The binder covers a patch of a bacterial polymerase nucleotidyl transferase domain-containing protein where a helix lies beside a strand and a short, positively charged loop. The helix exposes aromatic side chains at one end and acidic ones farther along, while the strand offers backbone groups for hydrogen bonding. Structures and outcomes here are computed rather than measured, with each change in binding reflecting how a structure prediction model rates that variant's interface.

Target sequence: MISNRRKQIETLLVQNKNILCKMGVKSIGIFGSVVKGNDDENSDYDILVEFKEGCRRFYNFNKLCEFFENNIGDKFDLVTKDGLSPYIGEKILKEVEYVPIDS

Starting binder sequence: SAELRRAIRRFAQRQLDAGVSPRELMRGALAALADKAEGPEAKRRYRRVRKFFLQNPDLVDQDAIDMLLNLGEAMAPEIRAFMRRFPGAQ

The binder meets this surface mainly with its third and fourth helices. From the third, Arg44 and Arg48 reach the target's glutamates, Lys51 pairs with target Asp77, Phe52 lies among the target's phenylalanines, and Gln55 hydrogen bonds to the strand. From the fourth, Asp61, Asp63, Ala64 and Met67 gather around target Phe58. Each design edits the binder that ranks highest so far, the running best, and is compared with it.

The first design changes Phe52 to Leu, Gln55 to Met and Asp63 to Gly, and predicted affinity decreases sharply. Originally, Phe52 rests against target Arg57, Phe58 and Phe61, Gln55 hydrogen bonds to target Leu78 and Thr80, and Asp63 forms a salt bridge with target Arg57. The edits remove an aromatic ring, an amide and a charge together. The variant cannot be placed reliably on the target, and this design alone does not show which loss matters.

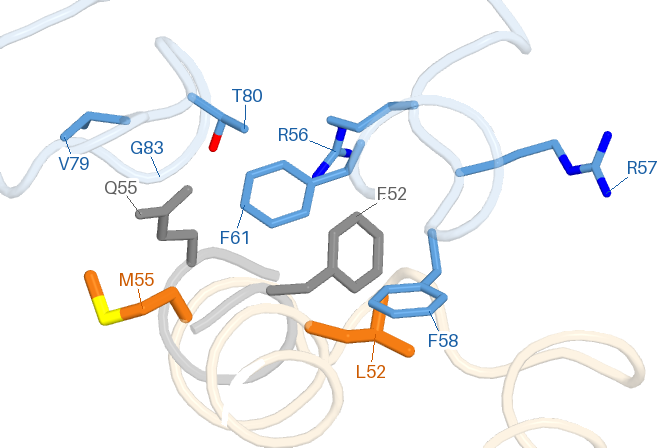
Gln55 to Met and Phe52 to Leu, laid onto the earlier pose near target Arg57, Phe58, Phe61 and Thr80, with old side chains gray, new ones orange and target residues blue. Dashes in these pictures mark polar contacts in a single prediction; the text goes by what most predictions agree on, which may be fewer bonds.

With Phe52 to Leu alone, the predicted effect is strongly negative. Again no dependable binding arrangement emerges, so this edit is enough to unsettle the modelled complex. Leucine is hydrophobic but smaller and not flat, which suggests that the space among target Arg57, Phe58 and Phe61 needs the broad face of a ring.

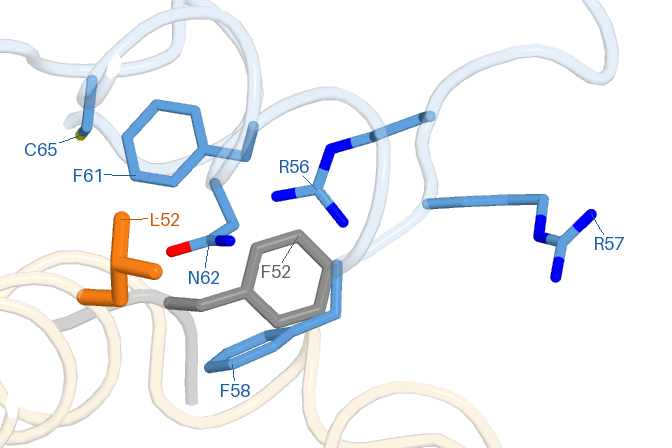
Phe52 to Leu, with target Arg57, Phe58 and Phe61.

Changing Arg44 to Tyr is predicted to impair binding. The arginine forms a salt bridge with target Glu69, and the tyrosine still touches that glutamate and hydrogen bonds to it. A neutral hydroxyl is probably a poor substitute for a positive charge at this acidic edge.

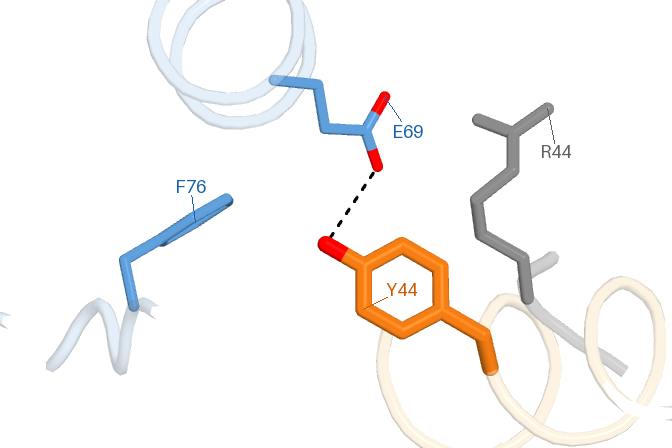
Arg44 to Tyr, with target Glu69 and Phe76.

When Arg48 changes to Tyr, predicted binding is essentially unchanged. The arginine lies along target Phe58 and Cys65, hydrogen bonds to Asn62 and forms salt bridges with Glu66 and Glu69. Tyrosine gives up the bond to Asn62 and the salt bridges, but still covers Phe58 and Cys65 and hydrogen bonds to Glu69. A large side chain with a polar tip apparently serves about as well here. The starting design remains the running best.

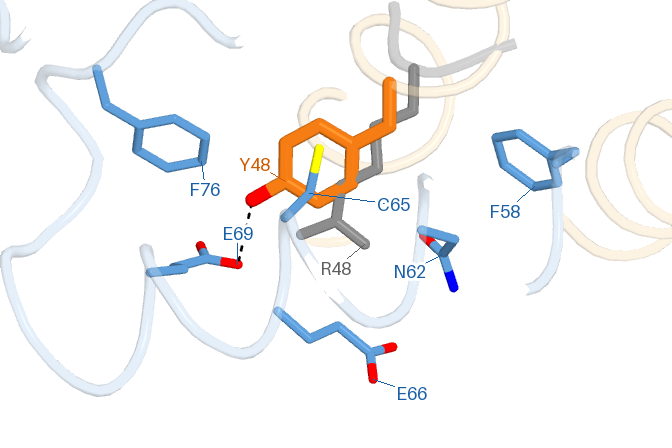
Arg48 to Tyr, with target Phe58, Asn62, Cys65, Glu66 and Glu69.

A design with Arg48 to Glu ranks far lower. The arginine's contacts give way to an uncertain placement of the whole binder. The edit shortens the side chain and puts a negative charge where target Glu66 and Glu69 meet a positive one, so repulsion is a likely contributor.

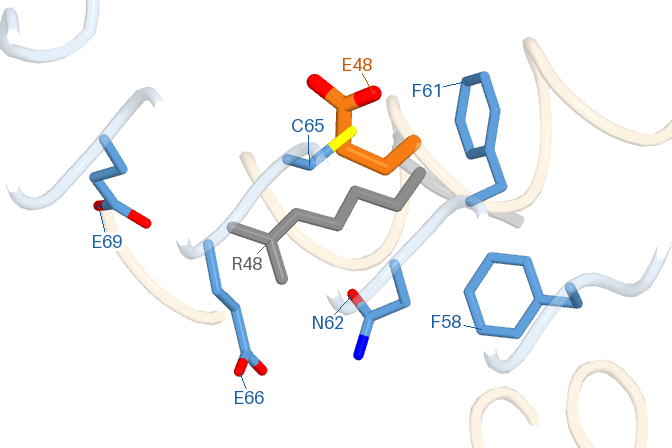
Arg48 to Glu, with target Phe58, Asn62, Glu66 and Glu69.

The next design combines Val49 to Phe, Asn56 to Arg and Leu59 to Glu, and predicted binding is reduced. Binder Phe49 touches target Phe58, as the valine does. The new arginine trades asparagine's hydrogen bond with target Arg56 for a salt bridge with target Asp82, but sits close to the like charge of target Arg56. Binder Glu59 loses the leucine's faint contact with that same arginine, and binder Asp61 and Ala64 let go of target Phe58. Repulsion or looser coverage of Phe58 could be responsible, though the edits cannot be separated.

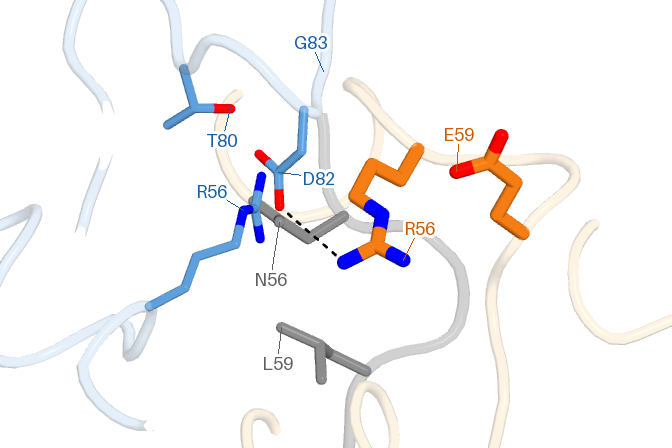
Asn56 to Arg and Leu59 to Glu, with target Arg56, Thr80, Asp82 and Gly83.

Asn56 to Phe leaves predicted affinity about where it is. The hydrogen bond with target Arg56 disappears, while the ring spreads across target Arg56, Thr80, Asp82 and Gly83. The wider contact may simply offset the lost bond.

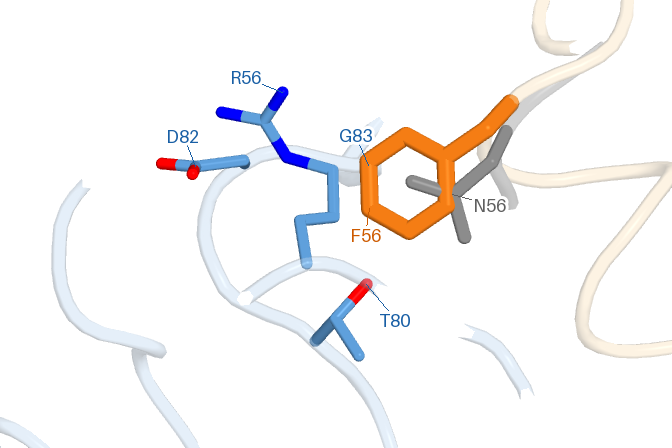
Asn56 to Phe, with target Arg56, Thr80, Asp82 and Gly83.

Arg44 to Tyr returns alongside Asp61 to Ser and Ala64 to Lys, and the combination is predicted to impair binding severely. In the running best, Arg44 pairs with target Glu69, Asp61 hydrogen bonds to the backbone of target Phe58, and Ala64 sits against that residue. The variant has no trustworthy docked position. Since the tyrosine alone costs less, the other edits probably add to the damage, perhaps by placing a long, charged lysine against an aromatic surface.

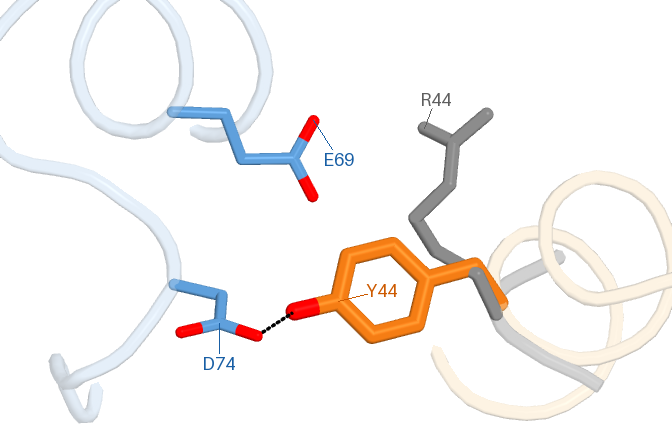
Arg44 to Tyr, with target Glu69 and Asp74.

For Val49 to Glu, predicted affinity decreases steeply. Valine provides a nonpolar contact with target Phe58, whereas with glutamate the binder finds no convincing position. Burying a carboxylate beside that ring would be costly, which may explain the result.

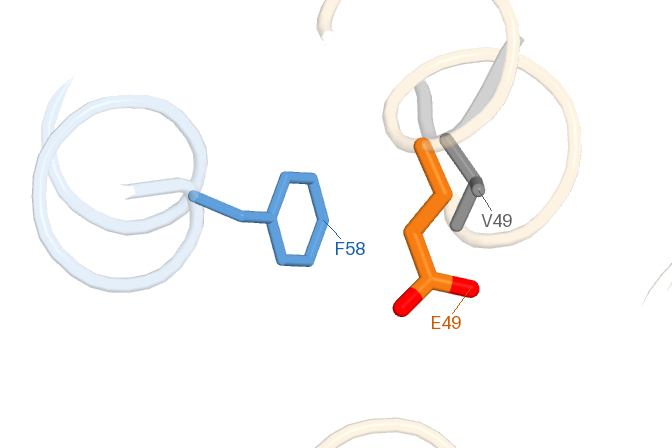
Val49 to Glu, with target Phe58.

Pro77 to Asp, in the binder's fifth helix, is predicted to improve binding. Neither residue makes lasting contact with the target, although binder Arg48 now also lies against target Phe61 and Asn62. The contacts do not explain how the edit acts, and an effect through the binder's own fold is only a possibility. This design becomes the running best, and the aspartate is carried forward.

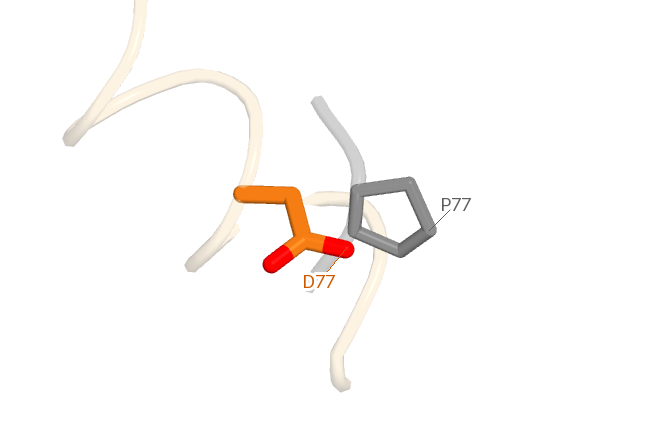
Pro77 to Asp, with no target residue close enough to be drawn.

On this background, Arg48 to Asn has a large negative predicted effect. The asparagine still touches target Phe58 and Cys65 and hydrogen bonds to Asn62 and Glu69, but loses the arginine's contact with Phe61 and its salt bridge with Glu69. Binder Arg47 pairs with that glutamate instead, without rescuing the design. Because neutral tyrosine is tolerated at position 48, lost charge is unlikely to be the whole reason. Size seems to matter, as both arginine and tyrosine fill more space than asparagine or glutamate.

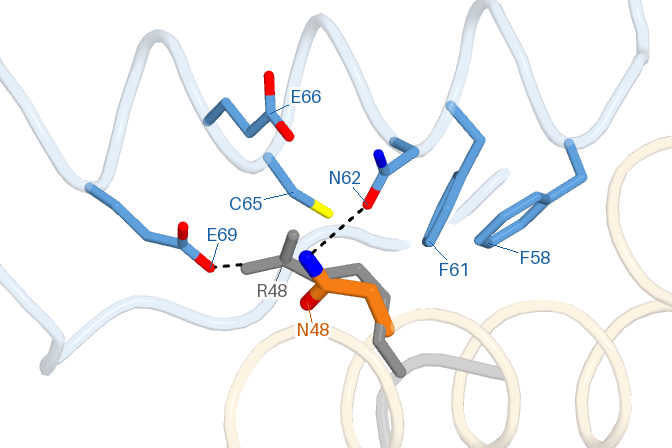
Arg48 to Asn, with target Phe58, Phe61, Asn62, Cys65 and Glu69.

Val60 to Thr, in the loop before the binder's fourth helix, ranks higher. Valine has no consistent target contact, but threonine, similar in shape and bearing a hydroxyl, settles against target Arg57. Binder Asp63 also lies against Arg57 and takes over from Asp61 in hydrogen bonding to the backbone of target Phe58. Binder Asn70 gains contact with Phe58, while Arg48 and Asp61 lose it. The more polar residue may help this segment seat against the target's charged loop. The running best now carries both Asp77 and Thr60.

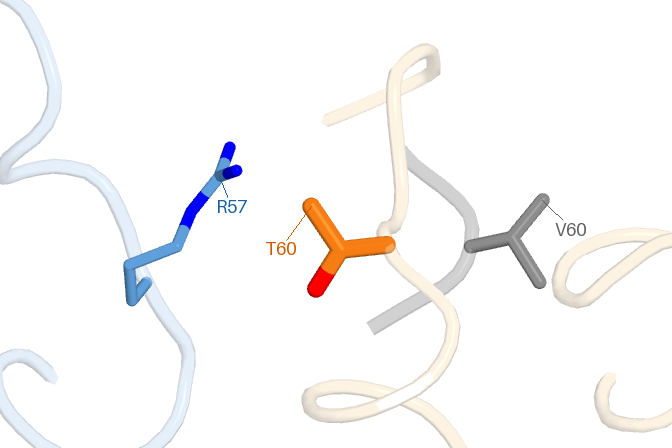
Val60 to Thr, with target Arg57.

Predicted binding is little changed by Asn70 to Val. The asparagine touches target Phe58 and hydrogen bonds to Asn62. Valine keeps only the contact with the ring, which binder Asp66 now meets as well. The hydrogen bond therefore appears dispensable.

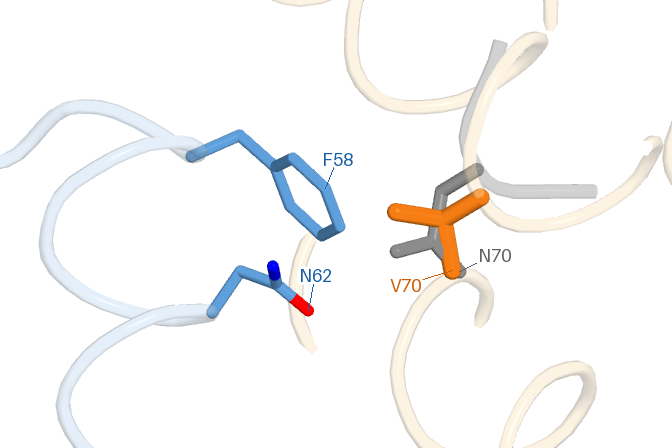
Asn70 to Val, with target Phe58 and Asn62.

The predicted effect of Phe53 to Tyr is neutral. Although this position follows Phe52 in the binder's third helix, neither ring engages the target steadily, so the added hydroxyl has no evident partner there.

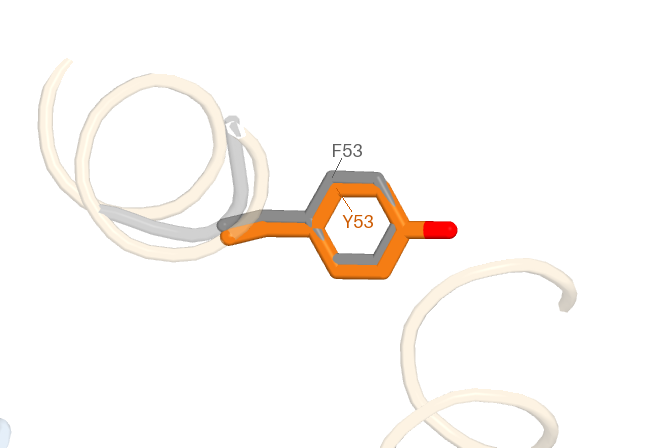
Phe53 to Tyr, with no target residue close enough to be drawn.

A design combining Glu38 to Arg, Asn70 to Val and Ile79 to Leu ranks about level with the running best. Binder positions 38, in a loop, and 79, in the fifth helix, stay clear of the target before and after. Val70 again keeps the contact with target Phe58 without the bond to Asn62. Binder Arg44 loses its salt bridge with target Glu69 at no apparent net cost, so that particular pairing may not be essential.

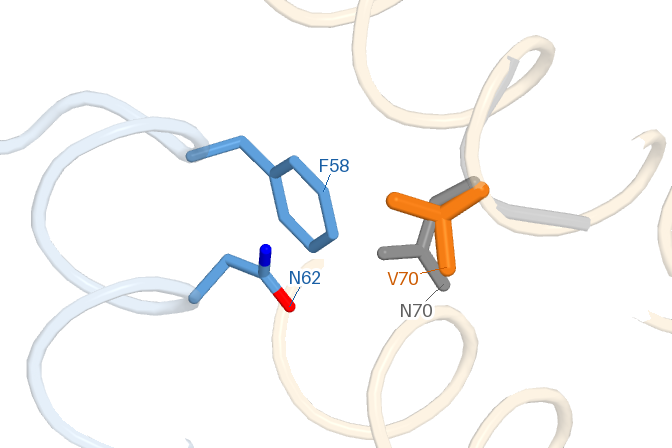
Asn70 to Val, with target Phe58 and Asn62.

With Val49 to Ala, predicted affinity holds roughly steady. Alanine only grazes target Phe58, which the valine contacts more fully. Set beside the glutamate result, this suggests that position 49 contributes little through bulk but does not tolerate a negative charge.

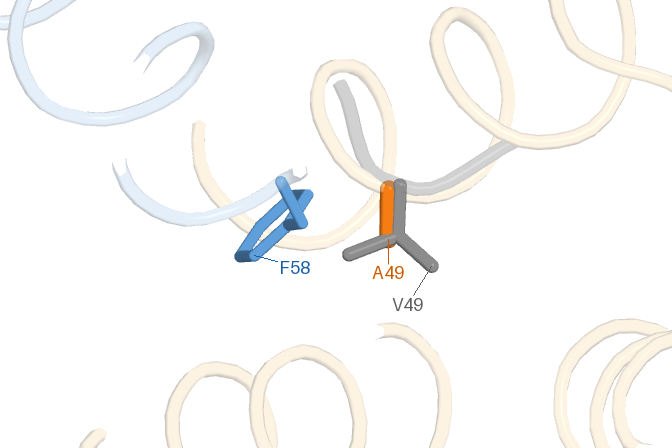
Val49 to Ala, with target Phe58.

Together, Asp58 to Trp, Asp66 to Ile and Asn70 to Trp reduce predicted binding. Both binder aspartates are marginal contacts to begin with. Trp58 now hydrogen bonds through its backbone to target Arg57, Ile66 meets target Arg56, Phe58 and Tyr59, and Trp70 covers target Phe58 and Asn62 without asparagine's hydrogen bond. Meanwhile, binder Asn56 loses its hold on target Arg56, and binder Asp63 no longer lies against Arg57. The added bulk may displace well-matched polar contacts, but no single edit can be blamed.

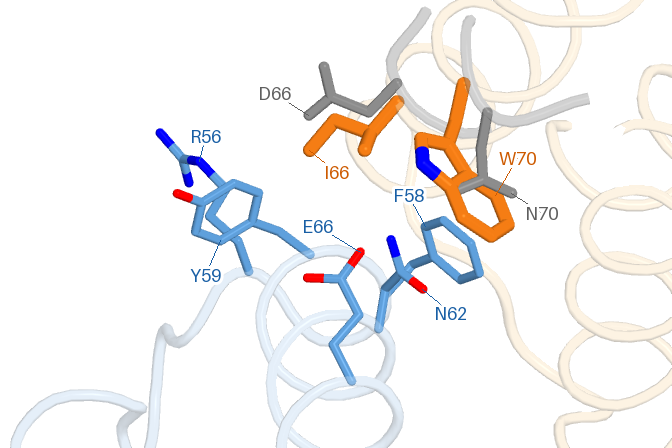
Asn70 to Trp and Asp66 to Ile, with target Arg56, Phe58, Tyr59 and Asn62.

The design with Val49 to Ala, Lys51 to Ser and Asn70 to Val improves predicted binding. Ala49 only brushes target Phe58, and Val70 lies against target Phe58 and Asn62. Ser51 keeps the lysine's contact with target Phe61 but gives up its salt bridge with target Asp77. Elsewhere, binder Arg47 gains a hydrogen bond to the backbone of target Asp74 and Arg48 pairs with target Glu66, while Arg44 loses its salt bridge with Glu69 and Arg48 leaves Phe61. Smaller side chains may let the third helix settle differently. The alanine and valine are each neutral alone, but the serine is never tested alone, so the gain belongs to the combination. All three edits are kept.

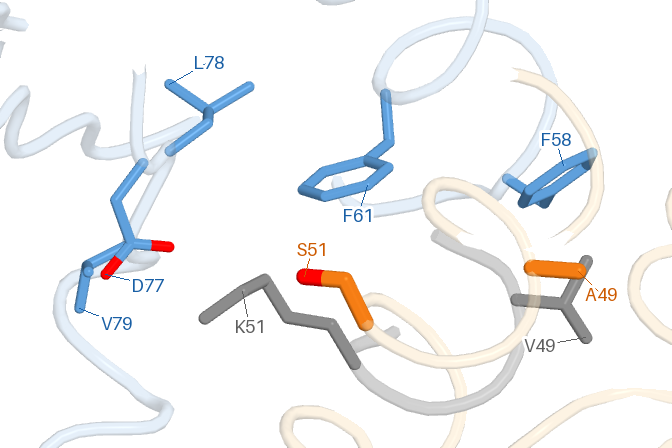
Lys51 to Ser and Val49 to Ala, with target Phe58, Phe61, Asp77 and Leu78.

This design is the best overall. It carries Val49 to Ala, Lys51 to Ser, Val60 to Thr, Asn70 to Val and Pro77 to Asp, ranks far higher than the starting binder, and has a confidently predicted interface.

Final binder sequence: SAELRRAIRRFAQRQLDAGVSPRELMRGALAALADKAEGPEAKRRYRRARSFFLQNPDLTDQDAIDMLLVLGEAMADEIRAFMRRFPGAQ

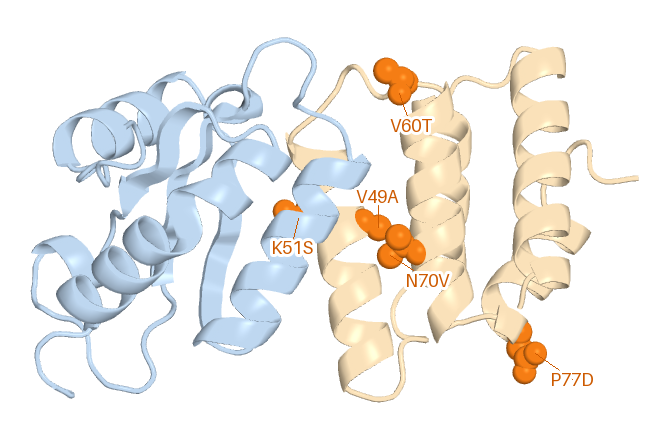
The whole final complex, with the target pale blue, the binder pale orange and the side chains that differ from the start as orange spheres.

The predictions favor a binder that surrounds target Phe58 and Phe61 with an aromatic ring at position 52, supported by nonpolar neighbors such as Met67 and Val70. Toward target Asn62, Glu66 and Glu69, they favor a large side chain with a hydrogen-bonding tip at binder position 48, either arginine or tyrosine, and arginine over tyrosine at position 44. Beside target Arg57, they prefer threonine to valine at binder position 60. The best design also keeps Asp63 paired with that arginine and Gln55 bonded to the target's strand, though neither is tested alone. Binder positions 49, 51 and 70 can be small, and aspartate is favored at 77 despite lying outside the interface.

The edits to avoid are leucine at binder position 52, glutamate or asparagine at 48, and glutamate at 49. Less certainly, the predictions disfavor a positive charge facing target Arg56 and added bulk around Phe58. For this target, matching each side chain's size and charge to its surroundings appears to count for more than enlarging the area of contact.